Scientist: The target is aminotransferase class IV from Paenibacillus larvae: MNRRGKSLQLLKLPRNTPEGLARYKSLHYMNTILGKKEMSQYPWARNAEGLMLTEEGYIAEGLVNNIFFILDGTCHTPSADTGILTGITRRFVMNLAEQAGMNVCEGLYTWHDLLEAEEILITNSIQGIVPIIRLYLPTGECHMVSAGDAGIMTKQLQKMYHQQTGSE

The starting minibinder is: HVSEEEIAALLEELIDIAEQLLENPGNPDDRKRLRKQFRDTLDRLRKAGRDNGDIDPDILRLAELFFEAFQ

Folding the sequences together gives this model.
């Protein structure tokens, strides 16, 4: 199990799966493949996860994960209004954050909000909770998160996740 | 008429071809073959849209974007 954290690469490609076509999961996956194609253009981002914005410029989701960030004791995650796929793992992590004593907010957030975050993490049902320690722009410009290490609250959430799912 | 199952099958074929192209096989003949398959599959979807009018135009637009990304 890798706990050191990963990088997050901002993609130029926005999410473009129309809400009315959500019944075709192939269309959602086609959008994911387009994101993977763009990722291949960034040699510095070999082990990074891709992040898509909405067409309006709000944070949506990673290619295969949801995103959360922590600032001033509040755990933030993009709302369903951004058109993200909401899942059981996202809901579970929101509940863990509440159990840990954090406020939990869903909202419309920008790249600037991530730059101001104390901690960033991503999640899906396969990876559990993964810290984000580095942010990349399409230019390759880099911003460190949490001094380049997993943050205290993220580590606590990882521990709670493993204890409650039986994973180690 | 083209069924939703047939549309889904064509989309899955486009996805499979794109995944193979994304992995970038080293053989130029394989890449040329895959690109031809991509166009042929897209042409079947285009024809279904023209002849039957049963395909949501947003599906075709995304398939066209998908094709262009792998040229």
């Amino acid at each position: 199990m890798n706990r050191r954290g990963k990088s997050l690469q901002l993609l130029k490609l926005p999410r473009n799966t129309p809400e009315g076509l959500a019944r075709y999961k192939s269309l959602h996956y086609m959008n994911t493949i387009l994101g993977k194609k763009e990722m291949s253009q960034y040699p510095w981002a070999r082990n990074a996860e891709g992040l898509m914005l909405t067409e309006e410029g709000y944070i949506a989701e990673g290619l295969v994960n949801n995103i959360f960030f922590i600032l001033d004791g509040t755990c933030h995650t993009p709302s369903a209004d951004t058109g993200i796929l909401t899942g059981i793992t996202r809901r579970f992590v929101m509940n863990l954050a509440e159990q840990a004593g954090m406020n939990v907010c869903e909202g419309l957030y920008t790249w600037h909000d991530l730059l101001e975050a104390e901690e960033i993490l991503i999640t899906n049902s396969i990876q559990g909770i993964v810290p984000i320690i580095r942010l990349y722009l399409p230019t390759g410009e880099c911003h460190m998160v949490s001094a380049g290490d997993a943050g205290i609250m993220t580590k606590q959430l990882q521990k709670m996740y493993h204890q409650q799912t039986g994973s180690e | 008429h083209v069924s939703e199952e047939e549309i889904a099958a064509l989309l899955e074929e486009l996805i499979d071809i794109a995944e193979q192209l994304l992995e970038n096989p080293g053989n130029p003949d394989d890449r040329k073959r895959l690109r031809k398959q991509f166009r042929d599959t897209l042409d079947r979807l285009r024809k279904a849209g023209r002849d039957n009018g049963d395909i949501d135009p947003d599906i075709l637009r995304l398939a066209e974007l998908f094709f262009e990304a792998f040229q």

Colleague: Nothing here comes from an assay; the structures and all effects on binding are a model's predictions.

Scientist: What does the binder mutation E19Y do in helix 1?

Colleague: It is predicted to destabilize the complex. The glutamate hydrogen-bonds to the target's Y29 and rests against both Y29 and I33. With tyrosine, the binder cannot be placed reliably, so there are no new contacts to explain the loss.

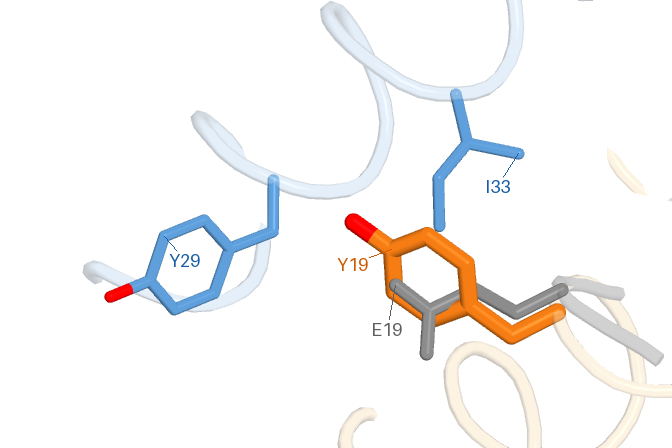
E19Y beside target Y29 and I33, with the old side chain gray, the new one orange and target residues blue. These views use one predicted model apiece and draw its polar contacts as dashes; the text counts only contacts that most of the models share.

Scientist: And E12D, on the same helix?

Colleague: Computed binding is essentially unchanged. Aspartate is a carbon shorter but keeps the charge and the hydrogen bond to target S26. The starting design remains the parent sequence.

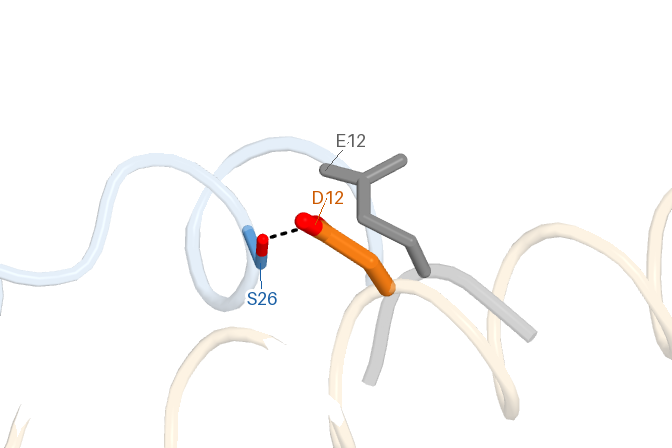
E12D beside target S26.

Scientist: What about F66Y, in helix 3?

Colleague: That mutation is computed to be unfavorable. Either ring lies against target M30, I33 and L34, but with tyrosine the binder's L62 loses touch with target L27. The added hydroxyl may be a poor match for this nonpolar patch.

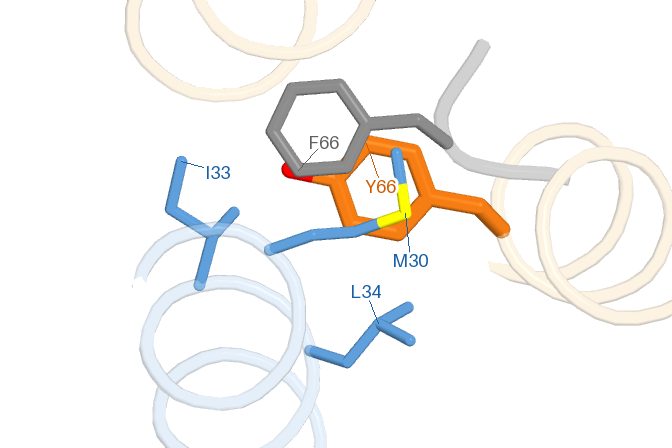
F66Y with target M30, I33 and L34.

Scientist: How does F66V compare with the parent sequence?

Colleague: Computed binding goes up, and F66V is carried forward. Valine keeps target M30 and L34 while giving up I33. Elsewhere, binder L14 reaches M30, A18 meets I33, and R61 hydrogen-bonds to target N16, although binder E19 lets go of target Y29. A smaller hydrophobic side chain probably lets neighboring residues settle against the target.

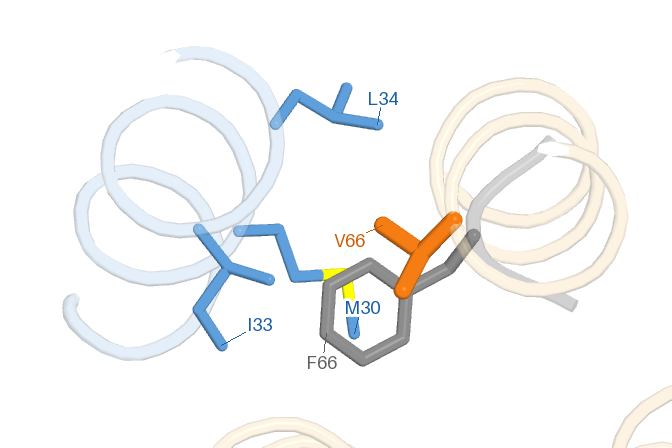
F66V with target M30, I33 and L34.

Scientist: What happens with E4L, near the start of helix 1?

Colleague: Computed binding goes down. The glutamate forms a salt bridge with target R23, whereas leucine finds no lasting partner. Binder I7, A8 and L11 also come away from target Y24. The charge pair seems to help tether this end of the helix, and E4 stays.

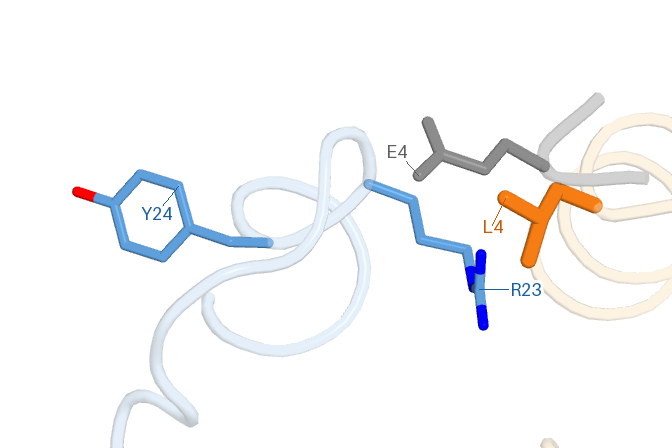
E4L with target R23 and Y24.

Scientist: And the pair A18G/P25D?

Colleague: It is predicted to stabilize the complex, and both mutations join the parent sequence. In the loop after helix 1, proline has no consistent target contact, but aspartate makes a salt bridge with target K37. In the helix, glycine only grazes target I33, where alanine sits against it, and binder I7, A8 and L11 lose target Y24. The new charge pair plausibly outweighs those losses, though neither mutation is tested alone.

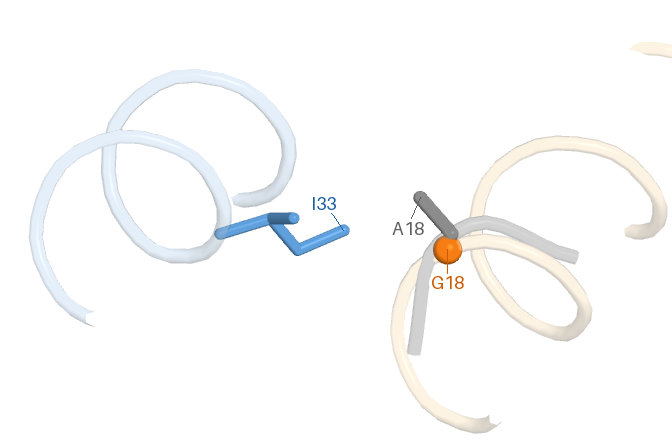
A18G beside target I33.

Scientist: How does L14M/E19F/L60I fare?

Colleague: The combination is computed to be favorable and becomes the parent sequence. In helix 1, binder E19 now touches only target I33, while phenylalanine spreads across Y29, T32 and I33. Methionine keeps leucine's contact with target M30, and position 60 in helix 3 has no steady partner either way. Binder I7, A8 and L11 regain target Y24. Broader nonpolar coverage may help, but F19 cannot take the credit alone. The contrast with E19Y could reflect tyrosine's hydroxyl or the different surrounding sequence.

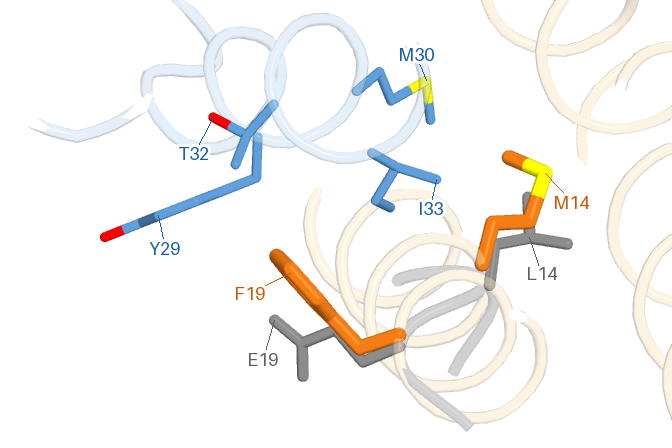
E19F and L14M with target Y29, M30, T32 and I33.

Scientist: What comes of I15T/D58I/V66W?

Colleague: Computed binding goes down sharply. In helix 1, threonine keeps isoleucine's contacts with target S26 and M30 but loses Y29. In helix 3, position 58 leaves target P18 and merely brushes L21, while tryptophan meets L27 and M30 in place of valine's M30 and L34. Binder M14 loses M30, and F19 loses Y29 and T32. New contacts, including binder F38 on M30, do not compensate. The bulky ring may disturb the packing, but this trial cannot separate the causes.

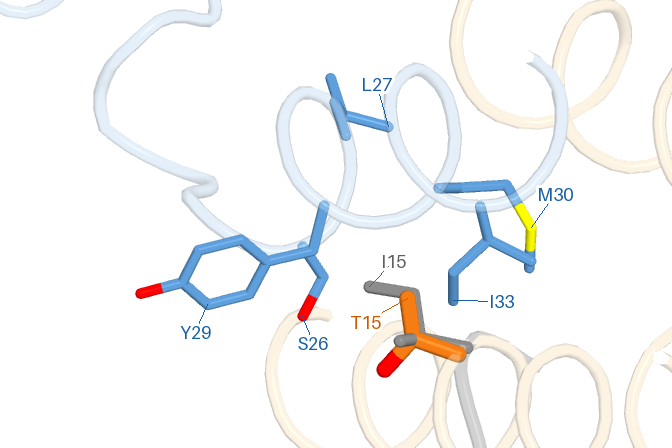
I15T with target S26, L27, Y29, M30 and I33.

Scientist: What about L62E/F70T, both in helix 3?

Colleague: They are predicted to destabilize the complex severely. Leucine lies against target N16, P18 and M30; glutamate instead puts a charge beside the nonpolar L27 and M30. Phenylalanine covers target I33 and K37, and threonine holds neither. Binder D56 takes over E4's salt bridge to target R23. Both a partly buried charge and the missing ring could be costly.

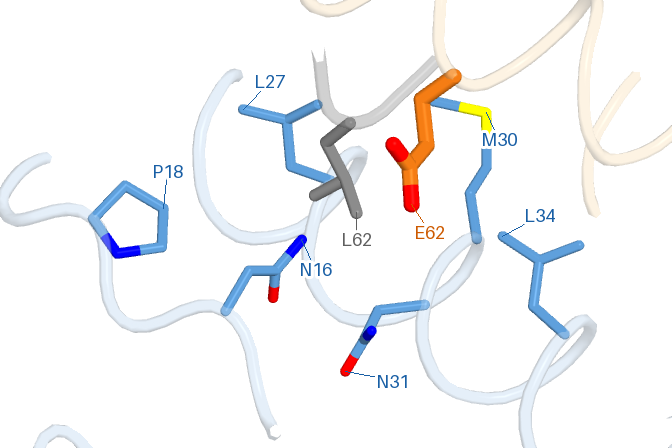
L62E with target N16, P18, L27, M30, N31 and L34.

Scientist: And D56P, in the loop before helix 3?

Colleague: It is computed to be about neutral and is not kept. The aspartate hydrogen-bonds to the backbone of the target's E19 but also sits near that residue's negative charge. Proline removes both interactions, only skimming target E19, G20 and R23. Binder D58 picks up the backbone bond and D54 pairs with R23, while I59 loses target P18. The gains and losses may cancel.

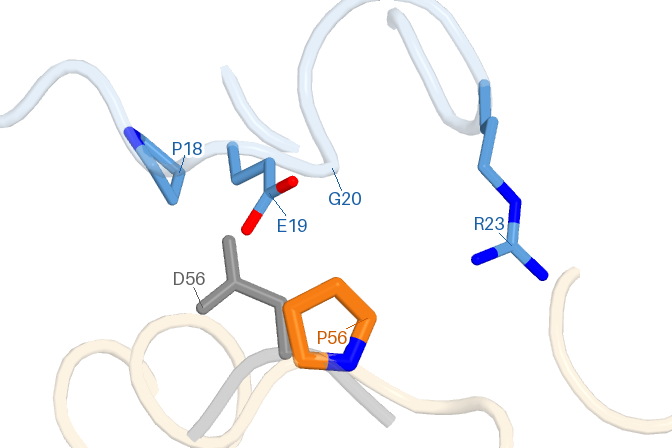
D56P with target P18, E19, G20 and R23.

Scientist: What if the change is D56P/D58A?

Colleague: Computed binding again holds about level, so the parent sequence stands. Proline makes only glancing contact with target E19, and alanine rests on target P18 as aspartate does. That contact apparently needs no charge.

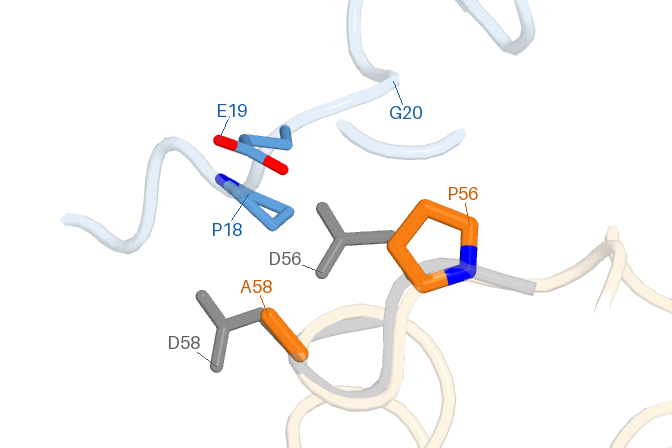
D56P/D58A with target P18, E19 and G20.

Scientist: What does K36R do in the binder's helix 2?

Colleague: There is no appreciable change in computed binding, and it is not adopted. Neither lysine nor arginine steadily engages the target, and the positive charge is preserved.

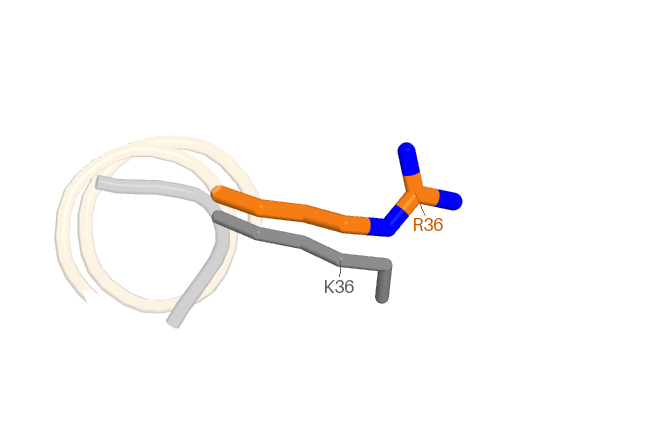
Binder K36R, with no target residue near enough to be drawn.

Scientist: And A63F, in helix 3?

Colleague: This one is computed to be unfavorable. Alanine touches target M30; phenylalanine reaches L27 as well, but binder M14 loses its hold on M30. The ring may crowd a region that is already well filled.

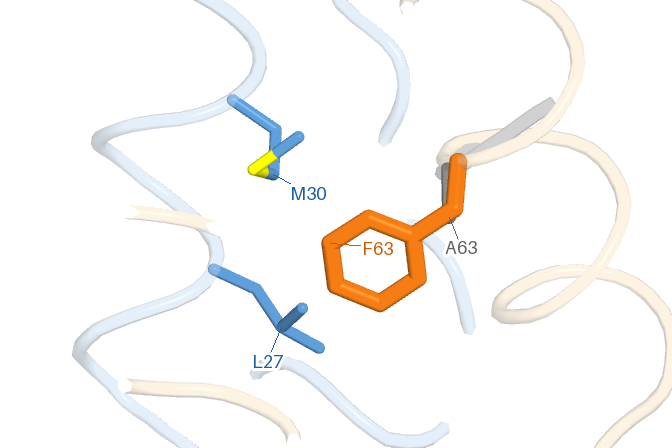
A63F with target L27 and M30.

Scientist: How does the trial of L22E/D58N/V66I turn out?

Colleague: Computed binding goes down steeply. In the parent sequence, L22 in helix 1 lies along target I33, K36 and K37, while binder D58 meets P18 and V66 meets M30 and L34. The variant has no trustworthy bound arrangement, so contacts cannot assign the blame. Glutamate might seem suited to those lysines, but their long hydrocarbon stems may favor leucine.

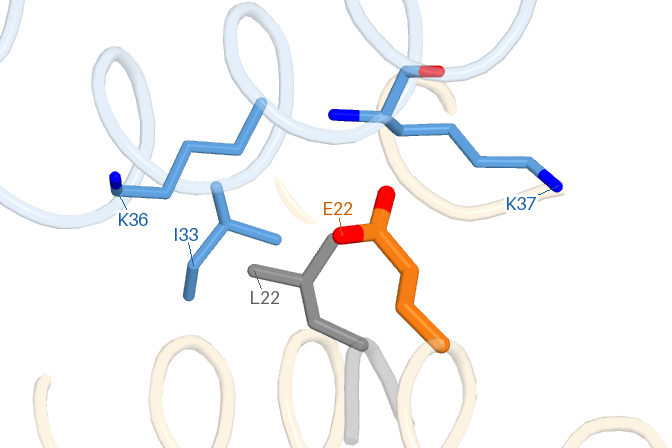
L22E, overlaid on the parent sequence's pose, with target I33, K36 and K37.

Scientist: What does V66W do by itself?

Colleague: It is predicted to destabilize the complex greatly. Valine fits against target M30 and L34, whereas tryptophan leaves the binder's placement uncertain. Excess bulk is a reasonable inference, consistent with valine outperforming phenylalanine and with tyrosine doing worse than either.

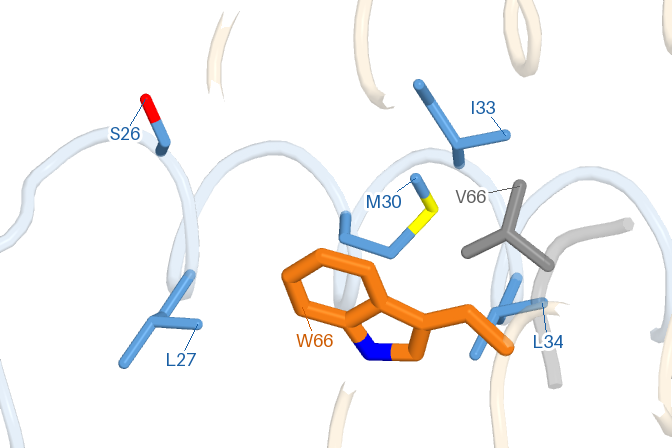
V66W with target S26, L27, M30, I33 and L34.

Scientist: And L11Q/L65V/V66F?

Colleague: Together they are computed to be strongly unfavorable. In helix 1, glutamine trades leucine's packing against target Y24 and L27 for a hydrogen bond to S26. In helix 3, the shorter V65 scarcely reaches target L34, which L65 leans on, and F66 meets I33 and L34 instead of valine's M30 and L34. Binder L62 gains L27 and L34, but E4's salt bridge to target R23 disappears. Disrupted hydrophobic packing is a likely cause, though each mutation's share is unknown.

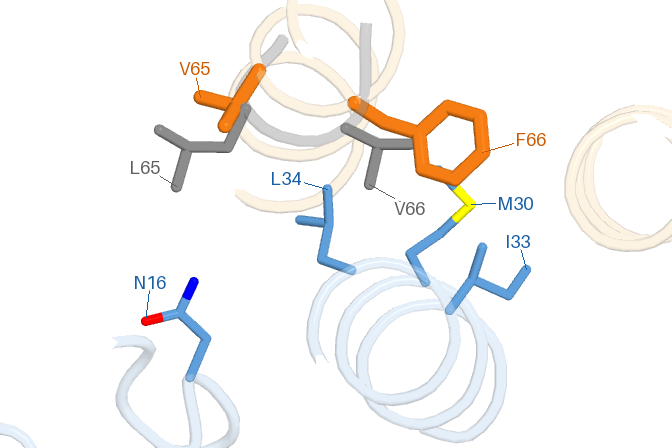
V66F and L65V with target N16, M30, I33 and L34.

Scientist: Which design is best overall?

Colleague: The one carrying L14M/A18G/E19F/P25D/L60I/F66V. Its computed binding is far above that of the starting design, and its interface is predicted with confidence.

Its sequence is: HVSEEEIAALLEEMIDIGFQLLENDGNPDDRKRLRKQFRDTLDRLRKAGRDNGDIDPDIIRLAELVFEAFQ

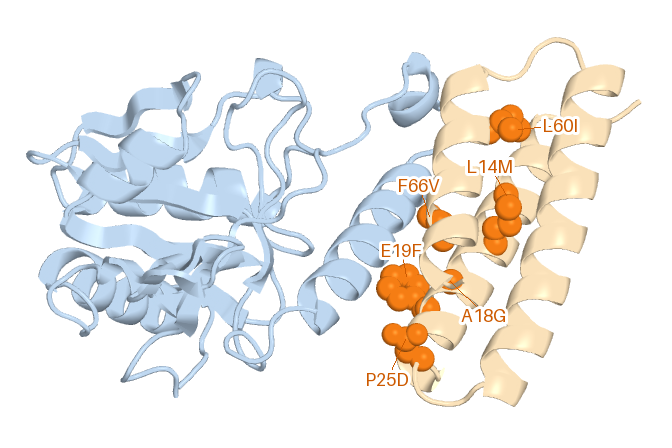
The whole final complex, with the target pale blue, the binder pale orange and side chains that differ from the start as orange spheres.

Scientist: So what does this target want from a binder?

Colleague: The predictions favor a closely fitted hydrophobic face, built from helices 1 and 3, over target Y24, L27, Y29, M30, I33 and L34. Binder L11, M14, I15, L22, I59, L62 and L65 supply medium-sized nonpolar side chains, and F19 and F70 add rings against I33. Beside M30, smaller is preferred: alanine over phenylalanine at binder position 63, and valine over the aromatic residues at 66.

Acidic side chains suit the ends of that face, with binder E4 pairing with target R23 and D25 with K37, although the support for D25, like that for F19, comes only from combined mutations. Binder positions 12, 36, 56 and 58 tolerate at least some change.

The predictions argue against large rings at 63 or 66 and against removing the acid at 4. More tentatively, they disfavor tyrosine at 19 and polar or charged replacements at 11, 15, 22, 62 and 70, each of those replacements having been tried only alongside other mutations.